# A nanobody against an IraD/Gp25-like domain-containing protein

Our target was an IraD/Gp25-like domain-containing protein from Lachnospiraceae.

Target sequence: MAVVFVGFDYMNEEIVAEIKRNVTALLETPEGSCPGDRAYGISFDFVDMPINVAKNLAALSVIDKLEVYEPRVELKEITTETDLESGHLKNIYLIGPNKDYEETEADEE

Starting nanobody, numbered sequentially along the chain: QVQLAESGGGLVQPGGSLRLSCSASGGSTLPRVLGWYRQAPGKQRELVASIIDGKNPITNYADSVKGRFTISRDNVEKRVYLEMNNLKPEDTAVYYCNAIRGLTEYWGQGTQVTVSS

Folding the sequences together gives this model.
């Protein structure tokens, strides 16, 4: 999974570094592998599905997990590139600031 | 179980417009992952457009249709649309509605779009 961070130029550099670490850790962790939080991480249960289906399911997982675990960001776009070494397609996830971020976990009540 | 039905296909001249519609039934809500695919004679089925519902919906388009086609969804009517403008002969294909709920993929029967003078 390849990630690009976009649109953070206005933010404090230390805060941006924290966000990048949190997002990277979340997206690189298999769901269920964290003993303290079994929901942390990304599910890969769809590996046998067609590539466009797997892309959309991965995107949905990324959207939902970012909302829970790093709400200061959101998925902006997914682009597809050919990996020159393997010849396989790879997805690039563009992650940027959450335009609707309000700093509260209770806004759904 | 989701059932999908496409409509809106037809014959149109180059430069013309069509709007495809897909109704979804078999659940209380429209699936969050929806798309349009097409298959021309002798070619593989290809993604045309997809939409993933959320606070900020994510859309994706094939390069060949960017700027000309727009995917949208109506959660109340449980429909997904494909607005096609500035149609070209190479857009001629059978267009299929697609939905994903859970790990299950659903397809419509397809609707023919023919762009010819």
């Amino acid at each position: 999974m390849a990630v690009v961070f976009v649109g953070f130029d206005y933010m404090n550099e230390e805060i941006v570094a924290e966000i990048k670490r949190n997002v990277t850790a979340l997206l690189e962790t298999p769901e269920g592998s964290c003993p303290g939080d079994r929901a942390y991480g990304i599910s890969f249960d769809f590996v046998d599905m067609p590539i466009n289906v797997a892309k959309n399911l991965a995107a949905l997982s990324v959207i939902d997990k970012l909302e829970v675990y790093e709400p200061r960001v959101e998925l902006k776009e997914i682009t597809t590139e050919t990996d020159l070494e393997s010849g396989h397609l790879k997805n690039i996830y563009l992650i940027g600031p959450n335009k609707d971020y309000e700093e509260t976990e209770a806004d759904e009540e | 179980q989701v059932q999908l039905a496409e409509s809106g296909g037809g014959l149109v001249q180059p430069g013309g417009s069509l709007r495809l519609s897909c109704s979804a039934s078999g659940g209380s809500t429209l699936p969050r992952v929806l798309g349009w695919y097409r298959q021309a004679p002798g070619k593989q089925r290809e993604l045309v457009a997809s939409i993933i519902d959320g606070k900020n919906p994510i859309t994706n388009y094939a390069d060949s249709v960017k700027g000309r086609f727009t995917i949208s969804r109506d959660n109340v009517e449980k429909r997904v649309y494909l607005e096609m403008n500035n149609l070209k002969p190479e857009d001629t294909a059978v267009y299929y509605c697609n939905a994903i709920r859970g790990l299950t993929e659903y397809w419509g029967q397809g609707t023919q779009v023919t762009v010819s003078s």

Every structure and binding effect you will meet here was computed, not measured.

## CDR1 and the target's helical face

We began with Arg32Ile, in the nanobody's first binding loop, CDR1. In the starting design, our initial template, this arginine lay against the target's Leu60 and formed a salt bridge with its Asp64.

The variant underperformed the template by a wide margin in silico, and the change was dropped. No reliable bound arrangement emerged. Arginine offers a hydrocarbon stem with a charged tip, and isoleucine supplies only hydrocarbon, so the missing salt bridge was a likely cause.

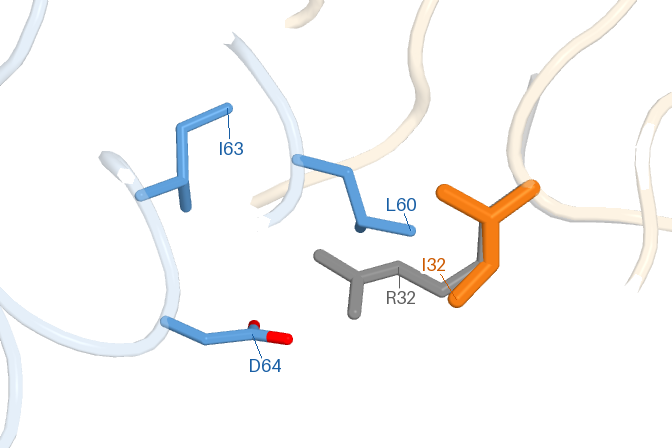
Arg32Ile, with the old side chain in gray, the new one in orange, and target residues Leu60, Ile63 and Asp64 in blue. Dashes in these pictures mark polar contacts in a single prediction; a bond that most other predictions lack is treated as absent in the text.

Arg32Thr put a small polar residue in place of that same partner of target Leu60 and Asp64. This variant also fell far short in the predictions, and its position on the target was uncertain. Threonine can form hydrogen bonds, but it is uncharged and was probably too short to reach the aspartate.

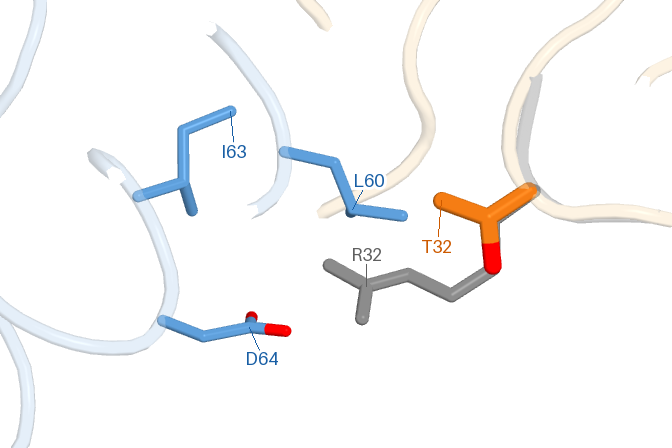
Arg32Thr, laid onto the template's pose, with target Leu60, Ile63 and Asp64.

One residue along, Val33Tyr gave the binder an aromatic ring where a valine had rested on target Asn56. In silico it underperformed badly, leaving no trustworthy complex to inspect. A plausible reading is that the ring needed more room than the target's helix allowed.

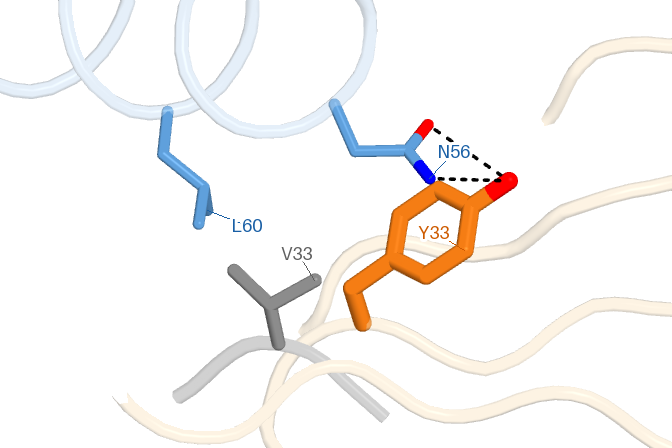
Val33Tyr beside the target's Asn56 and Leu60.

Val33Trp replaced the same valine, the one touching target Asn56, with the largest side chain available. The template far outperformed this variant computationally, so valine stayed. Again the nanobody could not be placed with confidence, which fitted the idea of a space too tight for rigid rings.

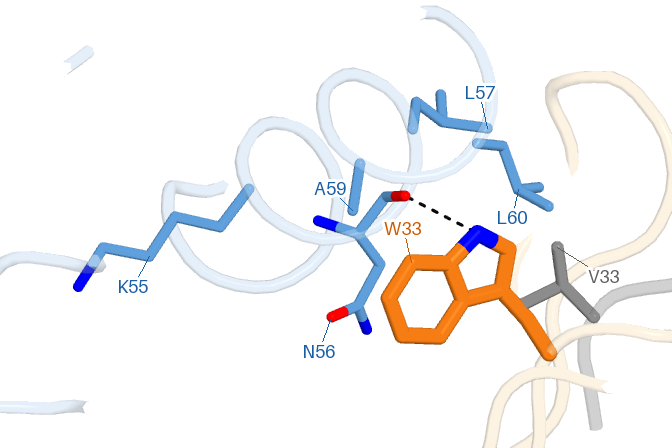
Val33Trp among target residues Lys55, Asn56, Leu57, Ala59 and Leu60.

With Arg32Met, we returned to the arginine that met target Leu60 and Asp64 and gave it a long, flexible, neutral substitute. The result was a severe underperformance in silico, with no dependable pose. Methionine imitates arginine's stem fairly well, so length and flexibility apparently could not make up for the charged tip.

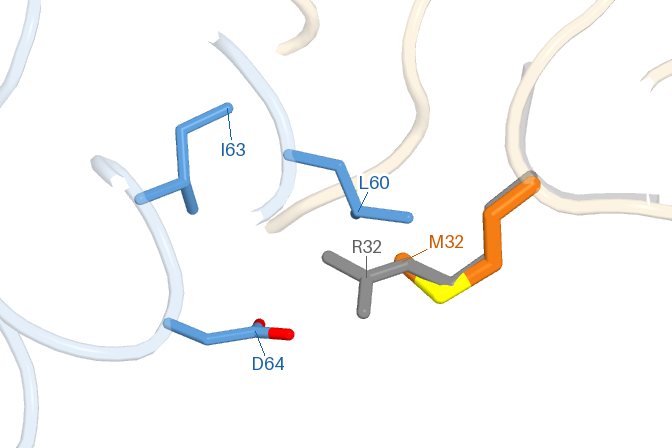
Arg32Met with Leu60, Ile63 and Asp64 of the target.

Arg32Leu offered a branched hydrophobic side chain where arginine had covered target Leu60 and paired with Asp64. It, too, heavily underperformed the template in the calculations, and how it would sit remained unresolved. Leucines often pack well together, but any such packing seemingly did not replace the ion pair.

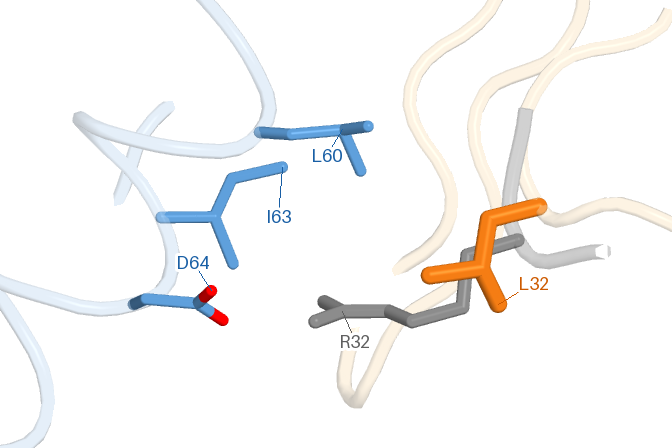
Arg32Leu near the target's Leu60, Ile63 and Asp64.

## CDR2 and CDR1 along the helix

Now let us turn to CDR2. Ser50Lys introduced a long, positive side chain where the binder's serine had only grazed target Asn56.

This variant underperformed in silico and was set aside. The lysine did hydrogen-bond to target Asn56, and binder Val33 picked up target Leu60, but the new charge sat close to the target's Lys55. Meanwhile, binder Tyr37, Ile58 and Ile100 lost their respective contacts with target Asn52, Lys76 and Leu57. Repulsion and added bulk may have nudged the whole nanobody out of place.

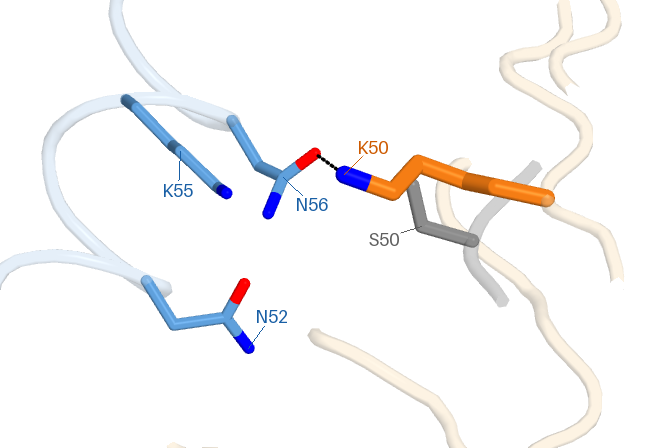
Ser50Lys with target residues Asn52, Lys55 and Asn56.

Lys55Trp changed the binder's own Lys55, which had made glancing contact with target Glu67. The template outperformed it in silico and was retained. Tryptophan did lie against the target's Glu67 and Asp100, so here added contact brought no predicted benefit. Both are acidic, and they may have been better served by a nearby positive charge than by a ring screening them from water.

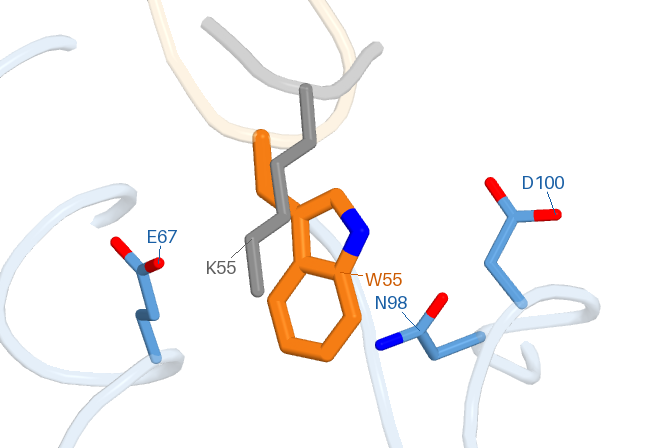
Lys55Trp on the binder, with target Glu67, Asn98 and Asp100.

Back in CDR1, Arg32His set an imidazole ring where arginine had engaged target Leu60 and Asp64. Computationally, the variant underperformed by a long way and yielded no convincing complex. Histidine is shorter and mostly uncharged at neutral pH, so it probably could not sustain the salt bridge.

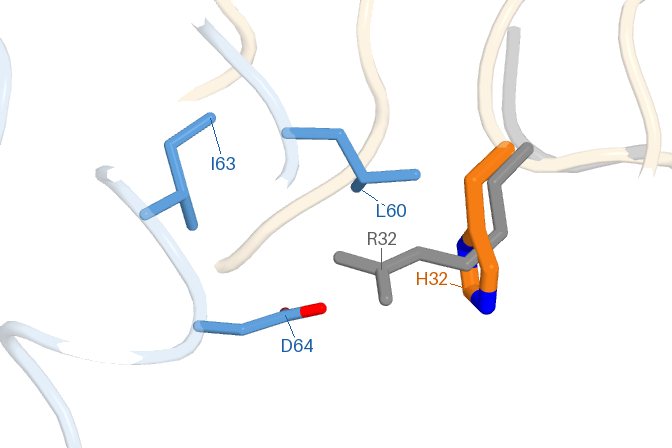
Arg32His alongside target Leu60, Ile63 and Asp64.

## CDR3 around the target's Val53 and Leu57

Gly102Tyr took us into CDR3, adding a large side chain where the binder's glycine had just brushed target Leu57. It underperformed in silico, and glycine remained. The tyrosine found no lasting partner on the target, while the binder's framework residue Tyr37 lost touch with target Asn52. Perhaps the loop needed glycine's backbone freedom, though the contacts did not settle that.

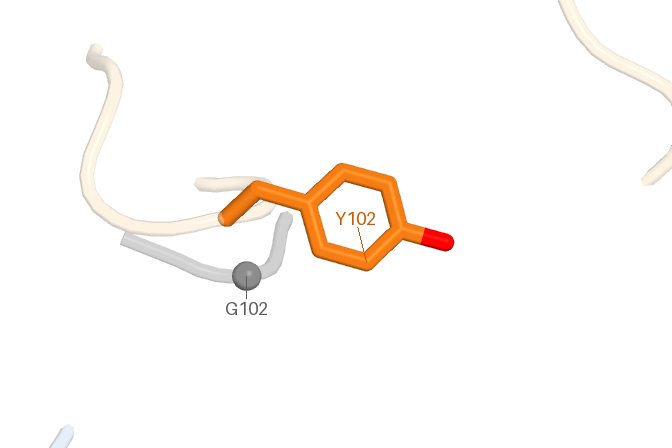
Gly102Tyr, with no target residue near enough to be drawn.

Ile100Arg placed a charge where the binder's isoleucine had nestled against target Val53 and Leu57. The template outperformed it by a large margin in silico, and no credible pose was found. Those target side chains are hydrophobic, and pressing a long, charged residue against them would probably cost both space and hydration.

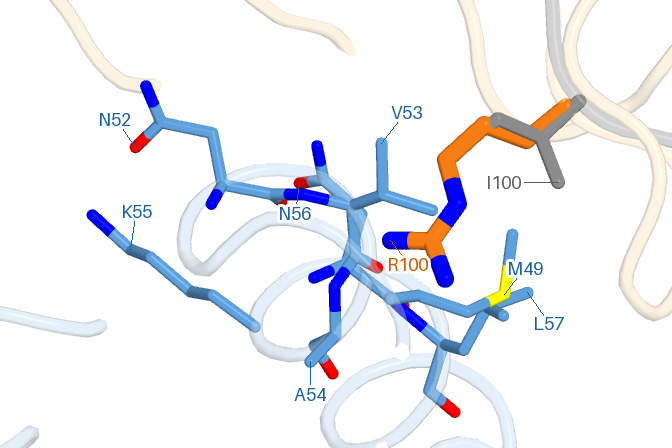
Ile100Arg, laid onto the template's pose, with target residues including Val53, Asn56 and Leu57.

Ile100Val shortened the same isoleucine, on the same target Val53 and Leu57, by a single carbon. This variant outperformed the starting design in silico and became the template.

Valine kept both partners, and the differences appeared elsewhere. Binder Ser50 gained a hydrogen bond to target Asn56, and binder Leu103 reached target Asp45. In the framework, Leu47 took over from Tyr37 against target Asn52. The smaller side chain may have let the nanobody settle more closely, so that a local trim was felt across the interface.

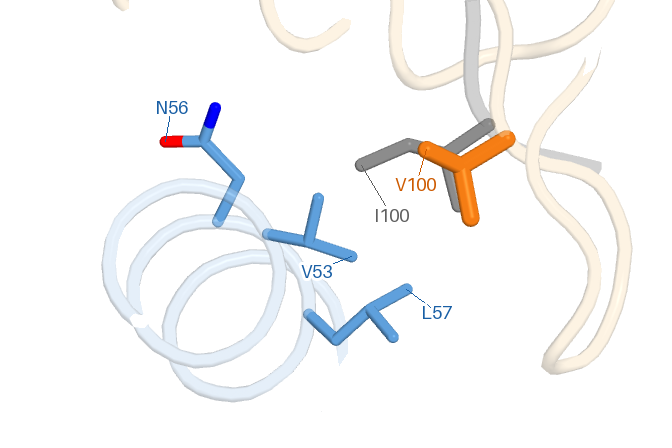
Ile100Val against the target's Val53, Asn56 and Leu57.

On that template, Arg101Glu reversed the charge of a binder residue that had no persistent contact with the target. The two designs performed about equally in silico, and arginine was kept. Glutamate found no steady partner either, which suggested that this side chain contributed little to the interface.

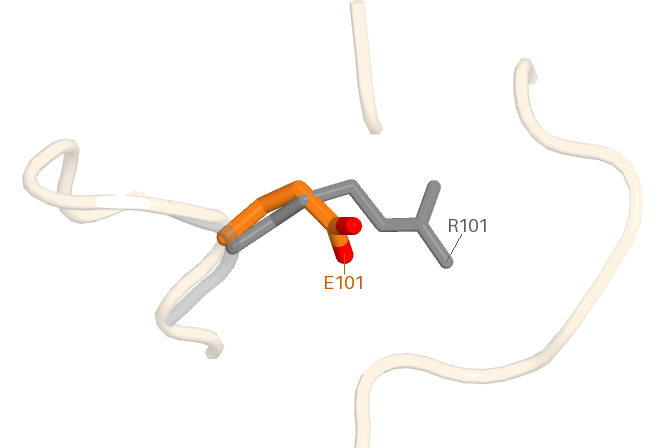
Arg101Glu, with no target residue within drawing distance.

## The loops around the target's Asn56 and Leu60

Val33Ile added one carbon to the CDR1 valine that leaned on target Asn56. In silico it outperformed the template, and we carried it forward together with Ile100Val.

Isoleucine held on to target Asn56 and extended to Leu57 and Leu60. Recall how tyrosine and tryptophan had fared here. Taken together, the variants suggested a small gap over the target's leucines, which a modest aliphatic extension could fill but an aromatic ring would overcrowd.

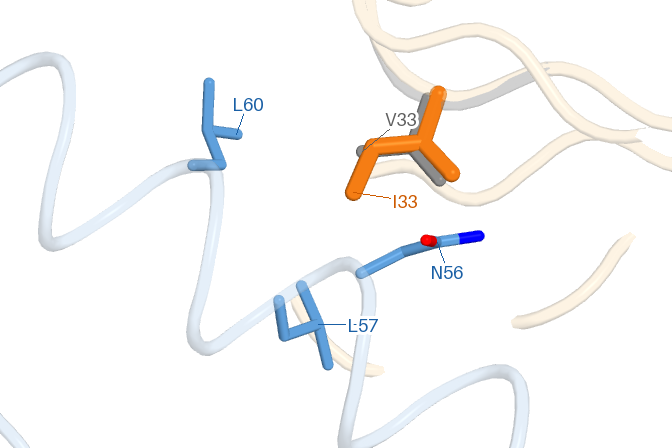
Val33Ile with target residues Asn56, Leu57 and Leu60.

Ile52Val removed one carbon from a CDR2 residue. This isoleucine had touched target Ile63 in the starting design, but in the current template it rested on target Asn56 and Leu60.

The variant outperformed that template computationally and replaced it, keeping both earlier changes. Valine touched the same target residues, so the contacts did not explain the gain. Relief of crowding is one possibility, since binder Ile33 now shared that patch.

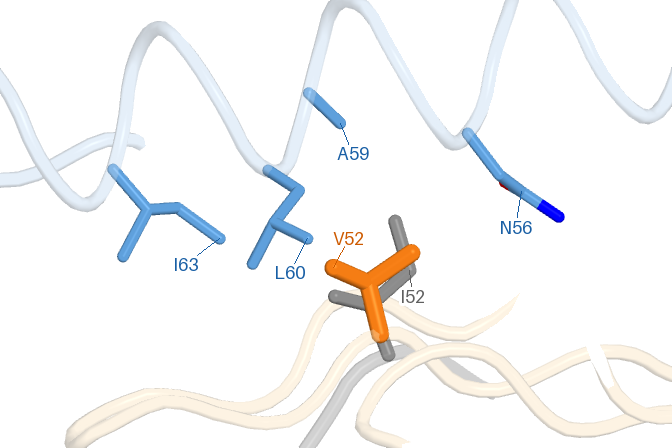
Ile52Val near the target's Asn56, Ala59, Leu60 and Ile63.

## The amino-terminal turns of the target's helix

Glu105Gln took the charge off a CDR3 residue that lay against target Val53, while preserving its shape. In silico this was essentially a tie, and the template kept its glutamate. Glutamine made the same contact, so the packing probably depended on the side chain's carbons more than on its charge.

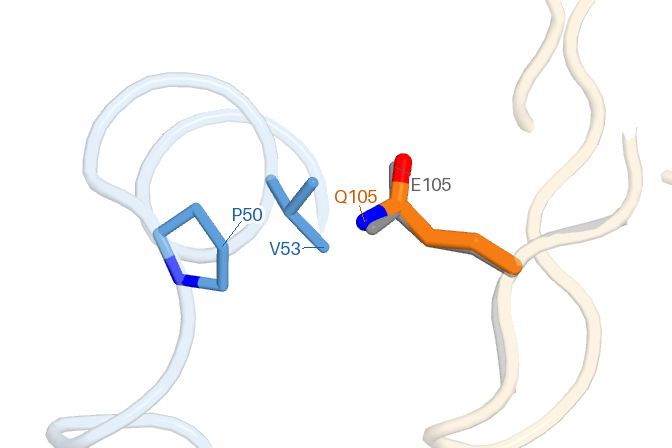
Glu105Gln beside target Pro50 and Val53.

Ser50Arg exchanged the CDR2 serine, by now hydrogen-bonded to target Asn56, for a large positive residue. It underperformed drastically in silico and was not adopted. With no reliable pose, we could only reason from the earlier lysine variant: arginine may likewise have crowded the site and brought its charge too near the target's Lys55.

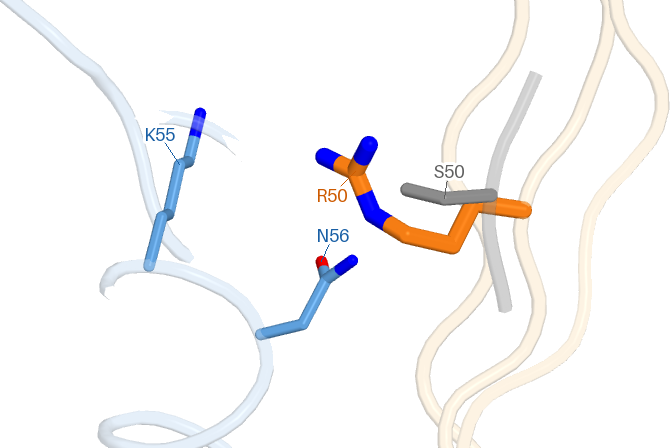
Ser50Arg with the target's Lys55 and Asn56.

## The interface as a whole

The best design overall was Val33Ile/Ile52Val/Ile100Val. It far outperformed the starting nanobody in silico, and its interface was predicted with confidence. Notice that each retained change added or removed just one carbon.

Its sequence: QVQLAESGGGLVQPGGSLRLSCSASGGSTLPRILGWYRQAPGKQRELVASIVDGKNPITNYADSVKGRFTISRDNVEKRVYLEMNNLKPEDTAVYYCNAVRGLTEYWGQGTQVTVSS

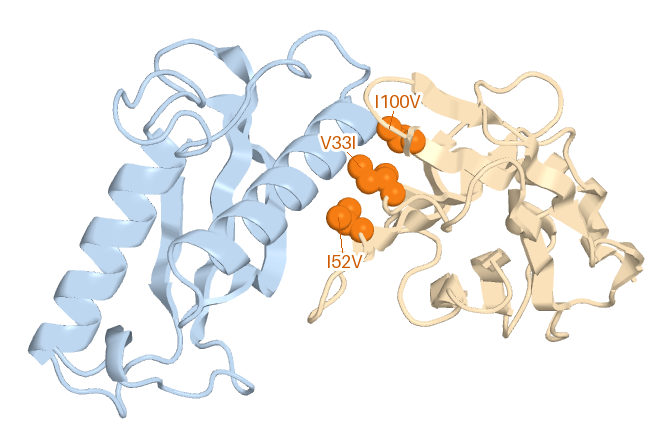
The whole final complex, with the target in pale blue, the binder in pale orange, and the side chains of Val33Ile/Ile52Val/Ile100Val as orange spheres.

So what did this target want from a binder? The predictions favored closely fitted aliphatic side chains along its helix. That meant binder Ile33 over target Asn56, Leu57 and Leu60, binder Val52 on target Asn56 and Leu60, and binder Val100 on target Val53 and Leu57. They strongly favored arginine at binder position 32, covering target Leu60 and pairing with Asp64. At position 50 they preferred the small serine, which hydrogen-bonded to target Asn56.

Around that core, binder Leu47 met target Asn52, and binder Leu103 met target Asp45 and Phe46. On the target's strand, the binder's own Asn56 touched Glu74 and hydrogen-bonded to the backbone of Leu75, while binder Ile58 covered Leu75 and Lys76. Those binder positions were never varied, so their preferences remained open. Binder position 101 tolerated a charge reversal, and position 105 tolerated a neutral glutamine.

As for what to avoid in the binder, the predictions argued against replacing Arg32, against large aromatic rings at positions 33, 55 and 102, and against long positive side chains at 50 and 100. They favored keeping the salt bridge and adjusting the hydrophobic fit beside it one carbon at a time.